# A helical minibinder against S-adenosylmethionine decarboxylase proenzyme 2

The target was S-adenosylmethionine decarboxylase proenzyme 2 from Bacillales, and the binder was a helical protein of 67 residues. All structures and binding effects described here were computed, and none was measured.

Target sequence: MEYSTFGKHIIVDLWGVDFSLLDDMHFLEYHLVTAADYSGAHVLNVSKKEFQPYGVTVLVLLSESHLSIHTYPEQNFAAIDCYTCGTTVEPQIAIDYIVNILKPERMHIKRLIRGIGEIVTAD

Starting design: DYLDRRRAEEVAKFTGAQLAEYEKIKAEVAAEFKAKGLTSPADNRDMIRVAFNKYMHKYYAEKHNNQ

The two are predicted to dock like this:
Amino acid sequence: MEYSTFGKHIIVDLWGVDFSLLDDMHFLEYHLVTAADYSGAHVLNVSKKEFQPYGVTVLVLLSESHLSIHTYPEQNFAAIDCYTCGTTVEPQIAIDYIVNILKPERMHIKRLIRGIGEIVTAD
Amino acid sequence: DYLDRRRAEEVAKFTGAQLAEYEKIKAEVAAEFKAKGLTSPADNRDMIRVAFNKYMHKYYAEKHNNQ
Repeated sequence: MEYSTFGKHIIVDLWGVDFSLLDDMHFLEYHLVTAADYSGAHVLNVSKKEFQPYGVTVLVLLSESHLSIHTYPEQNFAAIDCYTCGTTVEPQIAIDYIVNILKPERMHIKRLIRGIGEIVTAD
Repeated sequence: DYLDRRRAEEVAKFTGAQLAEYEKIKAEVAAEFKAKGLTSPADNRDMIRVAFNKYMHKYYAEKHNNQ
């Protein structure tokens, strides 16, 4: 299947992540950028924000895609998504890196294919 | 390259103690690369990236408590 609009989108919920990791903006920024680099993506820019009383958002802009995390430290929870266009970047590498750093007790993952006339689950 | 600029910016913020530890780690990694014959300009850039990541992983592991 050869669509110019083809993309892979991985959506991940992490539960049981330590509060201190999820409320450290610079730690999260560093590791998301590193995860993106290991996936083969080219990092163009990063946006980040700390929220009150707790919580962090990091958005990593990639050539034609993104990697993001939103954290809820009081709930030991993080929402991650990685969208990559084309076939040369492996978003699962970025996800695996982040999971190893955050060490969640549980995770839920959906792998999606989009841009082909519908959105389908890839597993 | 964004990642090269970012790394340089982070190193510029290191305290004296951080810089000393980073330079120690960089010397160790450089010796490993030299021992393997990895001496090209591309190898040197890889050596710097490896050293930086090794330092930063250690720093954050210690900050979040060796826990």

The starting design rested on the target through its first and third helices. On helix 1, Y2 lay against target residues V43 to V46, L3 touched target D37 and V43, and R6 paired with target E29. Along helix 3, R49 formed a salt bridge with target D37, while N53, M56, H57 and Y60 gathered around target Y30. At the end of that helix, K63 and H64 both reached target D24. Each new design was made from, and compared with, the best one so far, called the parent.

1. The change H57D replaced a helix 3 histidine that touched target Y30 and H31 and hydrogen-bonded to target Y97. Predicted affinity turned out higher, and this design became the parent. The aspartate gave up H31 and Y97 but hydrogen-bonded to Y30, while binder N53 settled against the same tyrosine and binder L3 reached target V33. A short hydrogen-bond acceptor probably suited the Y30 hydroxyl.

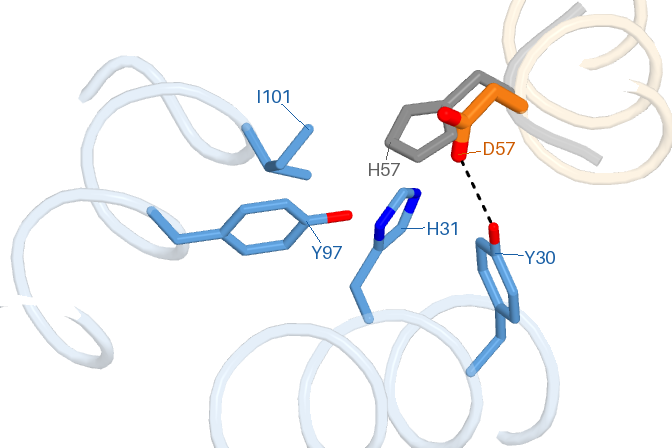
H57D beside target Y30, H31, Y97 and I101, with the old side chain gray, the new one orange and target residues blue. Dashes in these pictures mark polar contacts in a single prediction; the text counts only contacts that most of the models share.

2. E62K reversed the charge of a helix 3 residue that had no lasting contact with the target. The variant was expected to bind far more weakly than the parent and was dropped. It could not be placed reliably on the target, and direct contacts did not explain the loss.

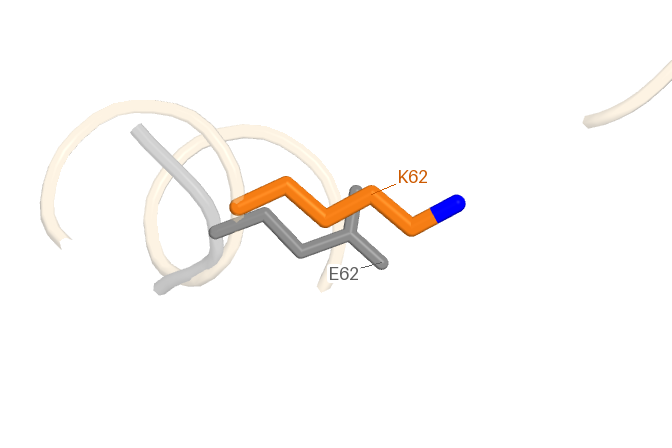
E62K laid onto the parent's pose, with no target residue near enough to draw.

3. L3A and H64Y were made together. Binder L3 had touched target V33 and V43, while H64 had nestled among target S20, L21, D24 and F27, hydrogen-bonding to D24. Engagement was predicted to be impaired, and neither change was kept. The alanine made no stable contact, whereas the tyrosine preserved the bond to D24 and added one to the S20 backbone. Lost packing, a bulkier ring or both could have been responsible.

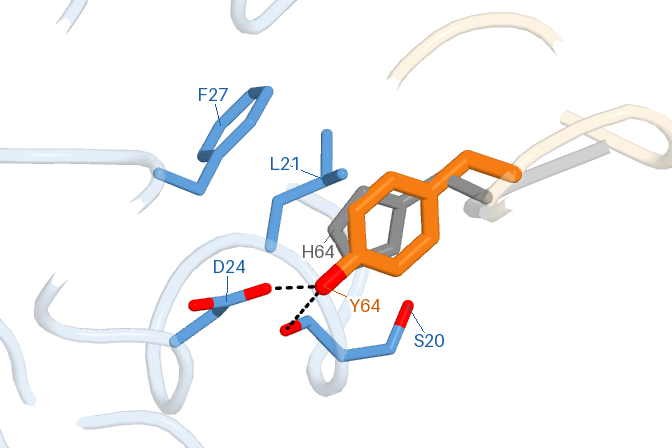
H64Y among target S20, L21, D24 and F27.

4. D57E added one methylene to the aspartate that touched and hydrogen-bonded to target Y30. With it in place, computed binding fell steeply, so D57 stayed. No dependable binding mode emerged. Since the charge was unchanged, the aspartate's advantage probably lay in the exact placement of its carboxylate.

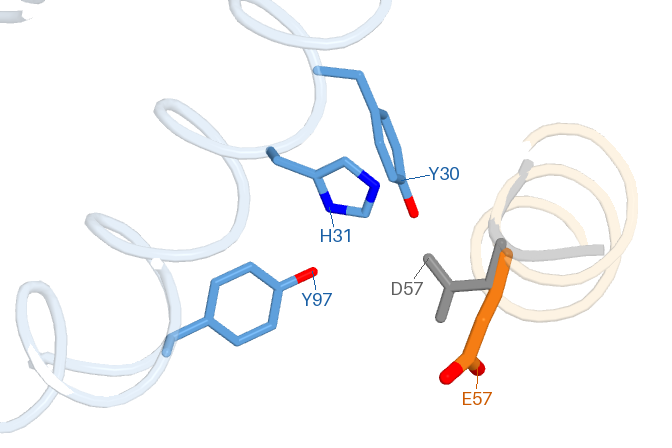
D57E near target Y30, H31 and Y97.

5. Y2I and Y60I exchanged two binder tyrosines for isoleucine. Y2 had lain along target V43 to V46, and Y60 had contacted target H26, F27 and Y30, with a hydrogen bond to the H26 backbone. Modelled affinity came out much lower, and the pair was discarded. The binder's position became uncertain. Isoleucine offers neither a broad ring nor a hydroxyl, which may have mattered at either site.

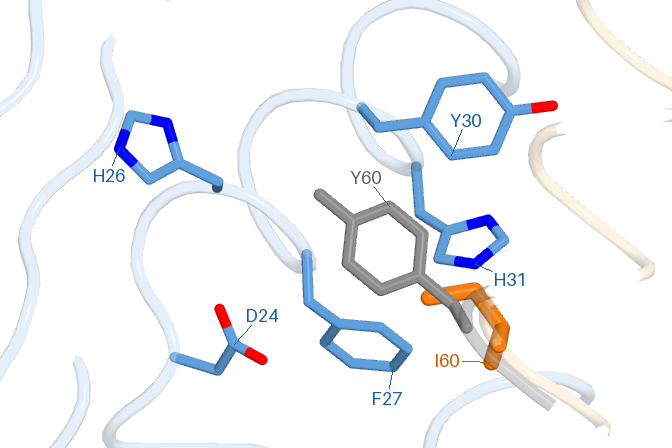
Y60I laid onto the parent's pose, with target D24, H26, F27, Y30 and H31.

6. N53V altered a helix 3 residue that leaned on target Y30 and hydrogen-bonded to it through both side chain and backbone. Much weaker binding was expected of this variant, and the parent stood. No trustworthy complex was obtained. Valine is nonpolar and branches close to the backbone, so it may have fitted poorly where the tyrosine approached the helix.

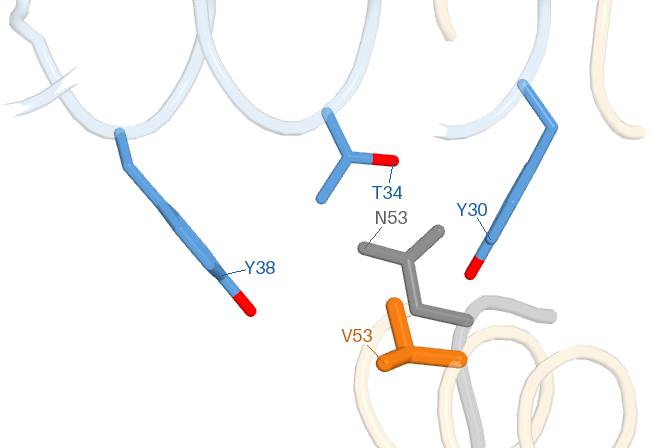
N53V beside target Y30, T34 and Y38.

7. H64F put phenylalanine in place of the histidine that sat against target S20, L21 and F27 and bonded to target D24. The prediction was for severely impaired engagement, and H64 was retained. The variant had no well-defined placement. Phenylalanine is aromatic but cannot donate a side-chain hydrogen bond, which suggested that a ring alone was insufficient beside D24.

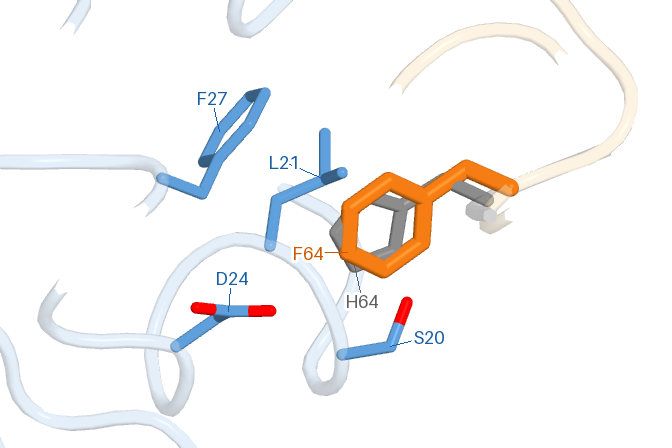
H64F with target S20, L21, D24 and F27.

8. M56I changed the helix 3 methionine that rested on target Y30. Predicted binding dropped sharply, and the change was set aside. The resulting arrangement was too uncertain for contacts to be read. Both residues are hydrophobic, so the reach and flexibility of methionine may have been what let it fit against the ring.

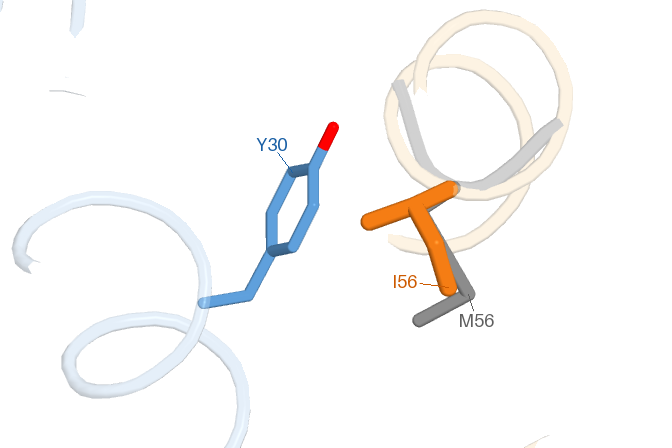
M56I superimposed on the parent's pose beside target Y30.

9. K63Y replaced the lysine near the end of helix 3 that formed a salt bridge with target D24. Computed affinity proved far lower, and the lysine stayed. No reliable bound structure was found. Tyrosine carries no positive charge, and the loss of the ion pair was a plausible cause.

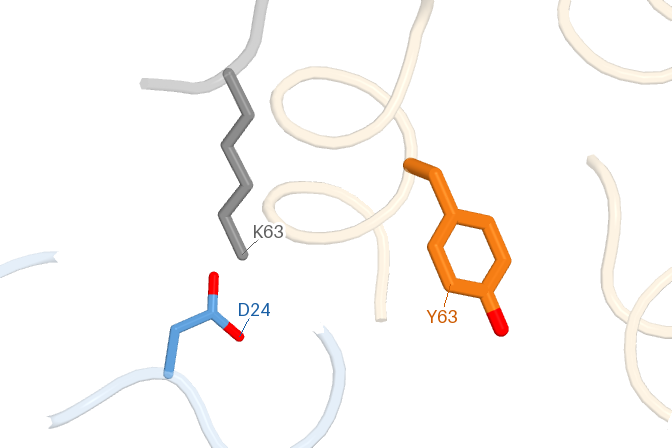
K63Y laid onto the parent's pose near target D24.

10. E10V, on helix 1, and N66L, in the tail after helix 3, altered two residues without persistent target contacts. The design was expected to bind more tightly, and both changes passed into the new parent. V10 stayed clear of the target, while L66 lay against target L21 and F27. Binder L3 lost target V33, and binder N53 kept only its backbone bond to target Y30. Covering the hydrophobic patch may have helped, although neither change was tested alone.

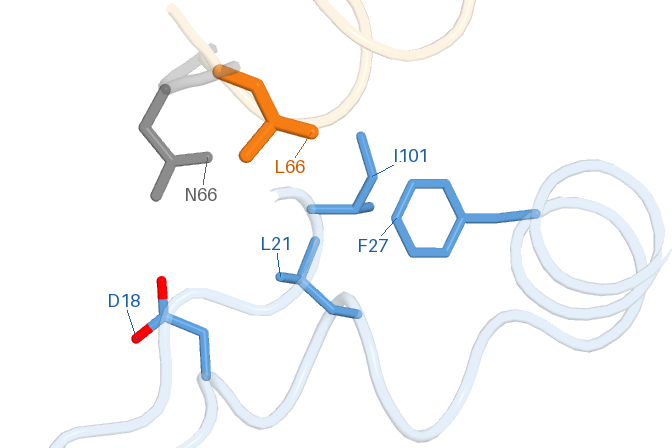
N66L near target D18, L21, F27 and I101.

11. N53Y placed a large ring at the position whose backbone hydrogen-bonded to target Y30. Modelled engagement was greatly impaired, and N53 remained. Yet the new tyrosine kept that bond, packed against Y30 and bonded to target D37, while binder R49 regained its salt bridge to D37. These contacts did not account for the result. Taken with N53V, it suggested a preference for a compact polar residue.

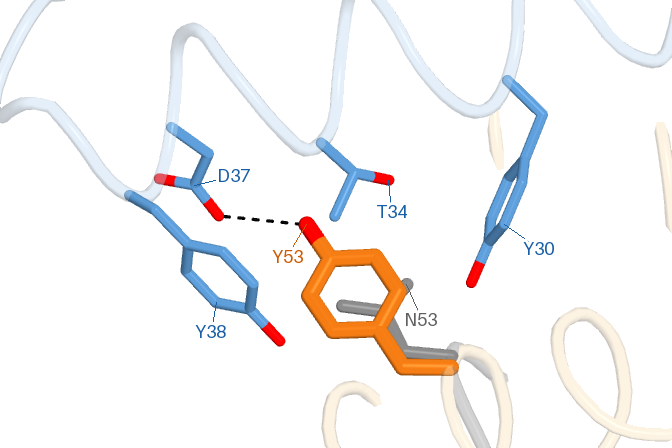
N53Y beside target Y30, T34, D37 and Y38.

12. H64I substituted an aliphatic side chain for the histidine lodged among target S20, L21, D24 and F27. With isoleucine there, predicted binding fell a long way, and the parent was kept. The binder found no convincing position. As with phenylalanine, a purely hydrophobic group probably left D24 short of a partner.

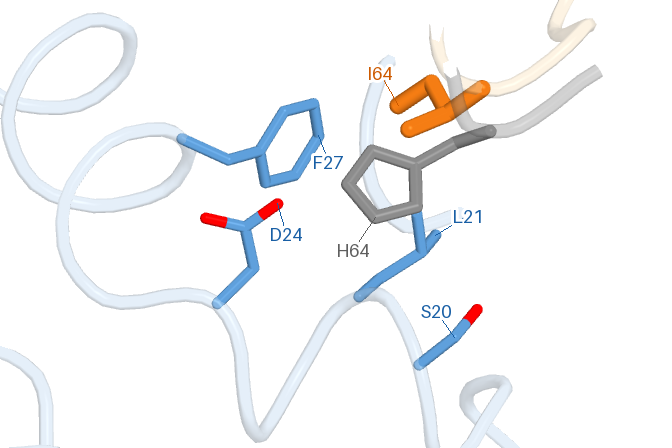
H64I among target S20, L21, D24 and F27.

13. E23L replaced a helix 2 glutamate that made no regular contact with the target. Predicted affinity was essentially unchanged, and the change was not carried forward. The leucine also stayed out of the interface, although binder L3 recovered its contact with target V33. The position probably lay too far from the target to matter much.

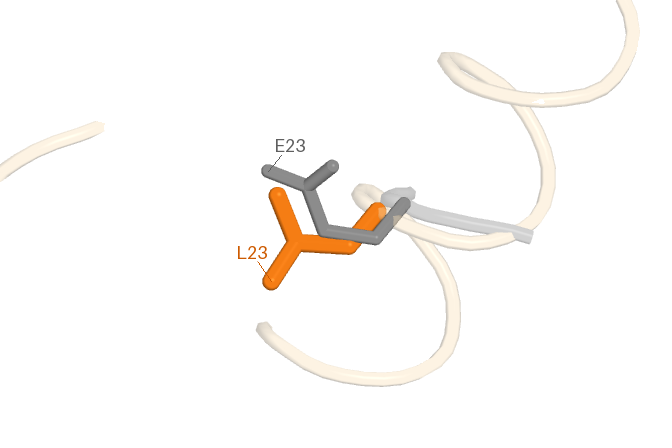
E23L, with no target residue close enough to show.

14. H64R offered arginine in place of the histidine that bonded to target D24 and touched target S20, L21 and F27. This variant was expected to hold the target far more weakly and was rejected. Its bound geometry was unresolved. Arginine can pair with aspartate, but its long, flexible chain probably could not reproduce the ring's packing at the same time.

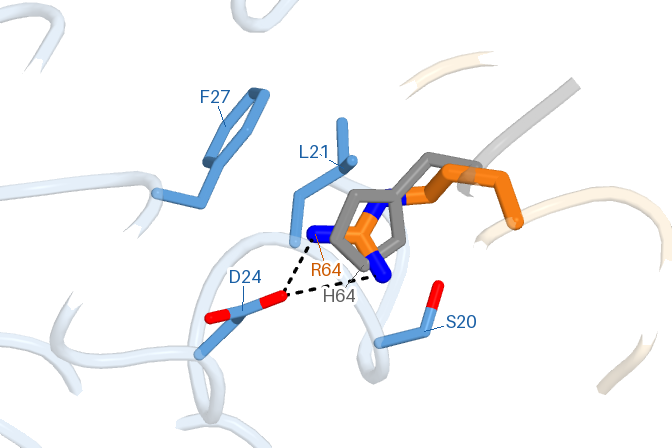
H64R beside target S20, L21, D24 and F27.

15. M56N put a short amide where methionine had lain against target Y30. Engagement was computed to suffer badly, so M56 stayed. No credible pose resulted. With both isoleucine and asparagine disfavored, the position appeared to need a long nonpolar side chain, perhaps an unbranched one.

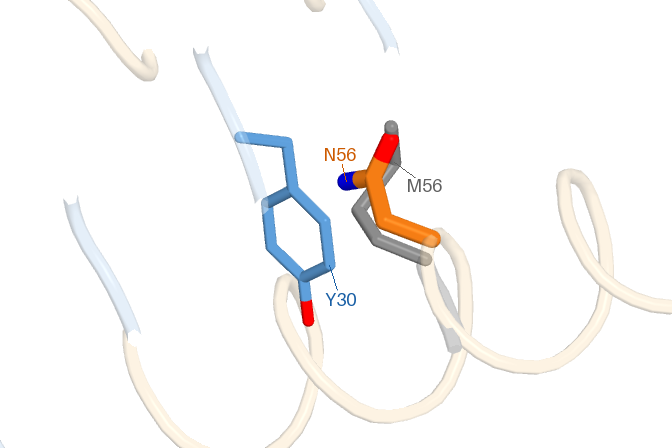
M56N next to target Y30.

16. L3K introduced a charge at the helix 1 leucine that, in this parent, touched target V43. Modelled binding stayed about level, and L3 was retained. The lysine lay against target V33 and D37 and formed a salt bridge with the latter. Binder Y2 and R6 gained hydrogen bonds to target E29 and H26, respectively, while binder F52 lost contact with target Y30. The polar gains may simply have offset the lost packing.

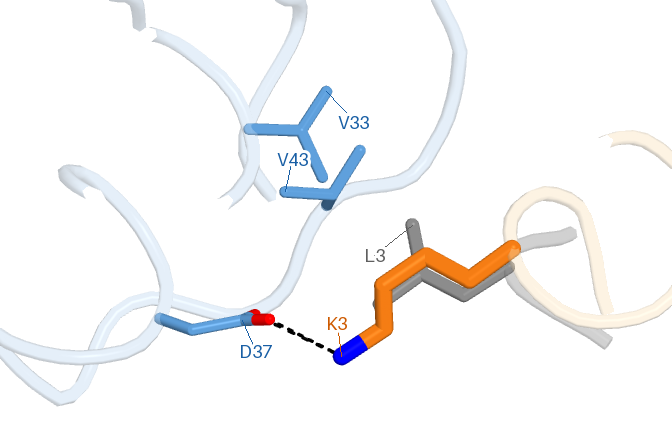
L3K near target V33, D37 and V43.

17. H64S exchanged the ring that contacted target S20, L21, D24 and F27 for a small hydroxyl-bearing side chain. Predicted affinity turned out much lower, and the histidine was kept. The complex could not be modelled with confidence. Serine can donate a hydrogen bond, but it probably lacked the reach and surface to serve both D24 and the nonpolar residues nearby.

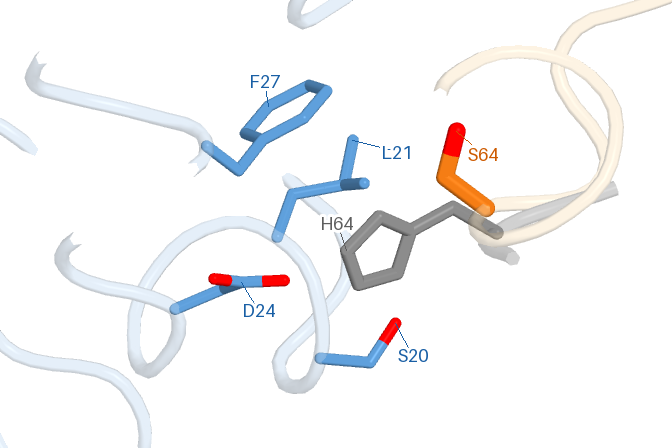
H64S with target S20, L21, D24 and F27.

18. R6Y replaced a helix 1 arginine that formed a salt bridge with target E29 and lay near the positive charge of target K48. The variant was expected to bind more tightly than the parent and was adopted. The tyrosine rested against E29. Relief of the repulsion from K48, together with this packing, probably outweighed the lost salt bridge.

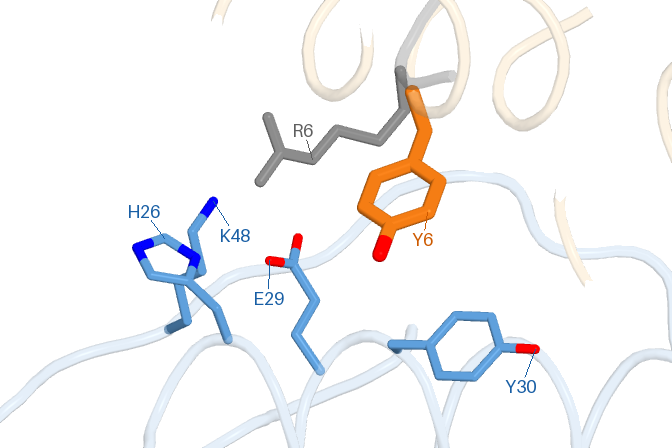
R6Y beside target H26, E29, Y30 and K48.

The best design was this last one, carrying R6Y, E10V, H57D and N66L. It was predicted to bind far better than the starting design, and its interface was modelled with confidence.

Final design: DYLDRYRAEVVAKFTGAQLAEYEKIKAEVAAEFKAKGLTSPADNRDMIRVAFNKYMDKYYAEKHNLQ

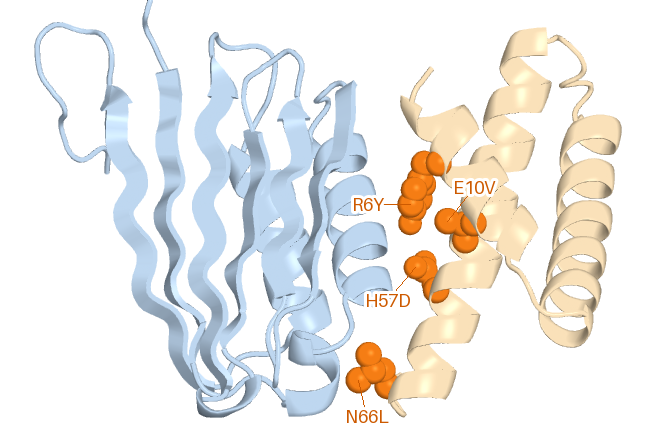
The whole final complex, with the target pale blue, the binder pale orange and the side chains that differ from the start as orange spheres.

The predictions favored a binder that surrounded target Y30 with F52, N53, M56, D57 and Y60 of helix 3. The preferred side chains were a compact amide at 53, a long, flexible hydrophobe at 56 and a short acid at 57. Beside target D24, they favored a positive residue at binder position 63 and histidine at 64, apparently because it combined a ring with a hydrogen-bond donor. Tyrosine, which shares those traits, was the only substitute tried at 64 that kept a defined pose. Leucine at 66 may have added useful packing, but it arrived together with V10, and its contacts did not persist in the final model.

On helix 1, Y2 covered target V43 to V46, position 3 accepted leucine or lysine, and position 6 did better with neutral tyrosine than with arginine near target K48. The predictions argued against replacing binder Y2 and Y60 together with isoleucine, placing β-branched residues at 53 or 56, putting a large ring at 53 or lengthening the acid at 57. They also disfavored reversing the charge of binder E62, even though it lay outside the interface.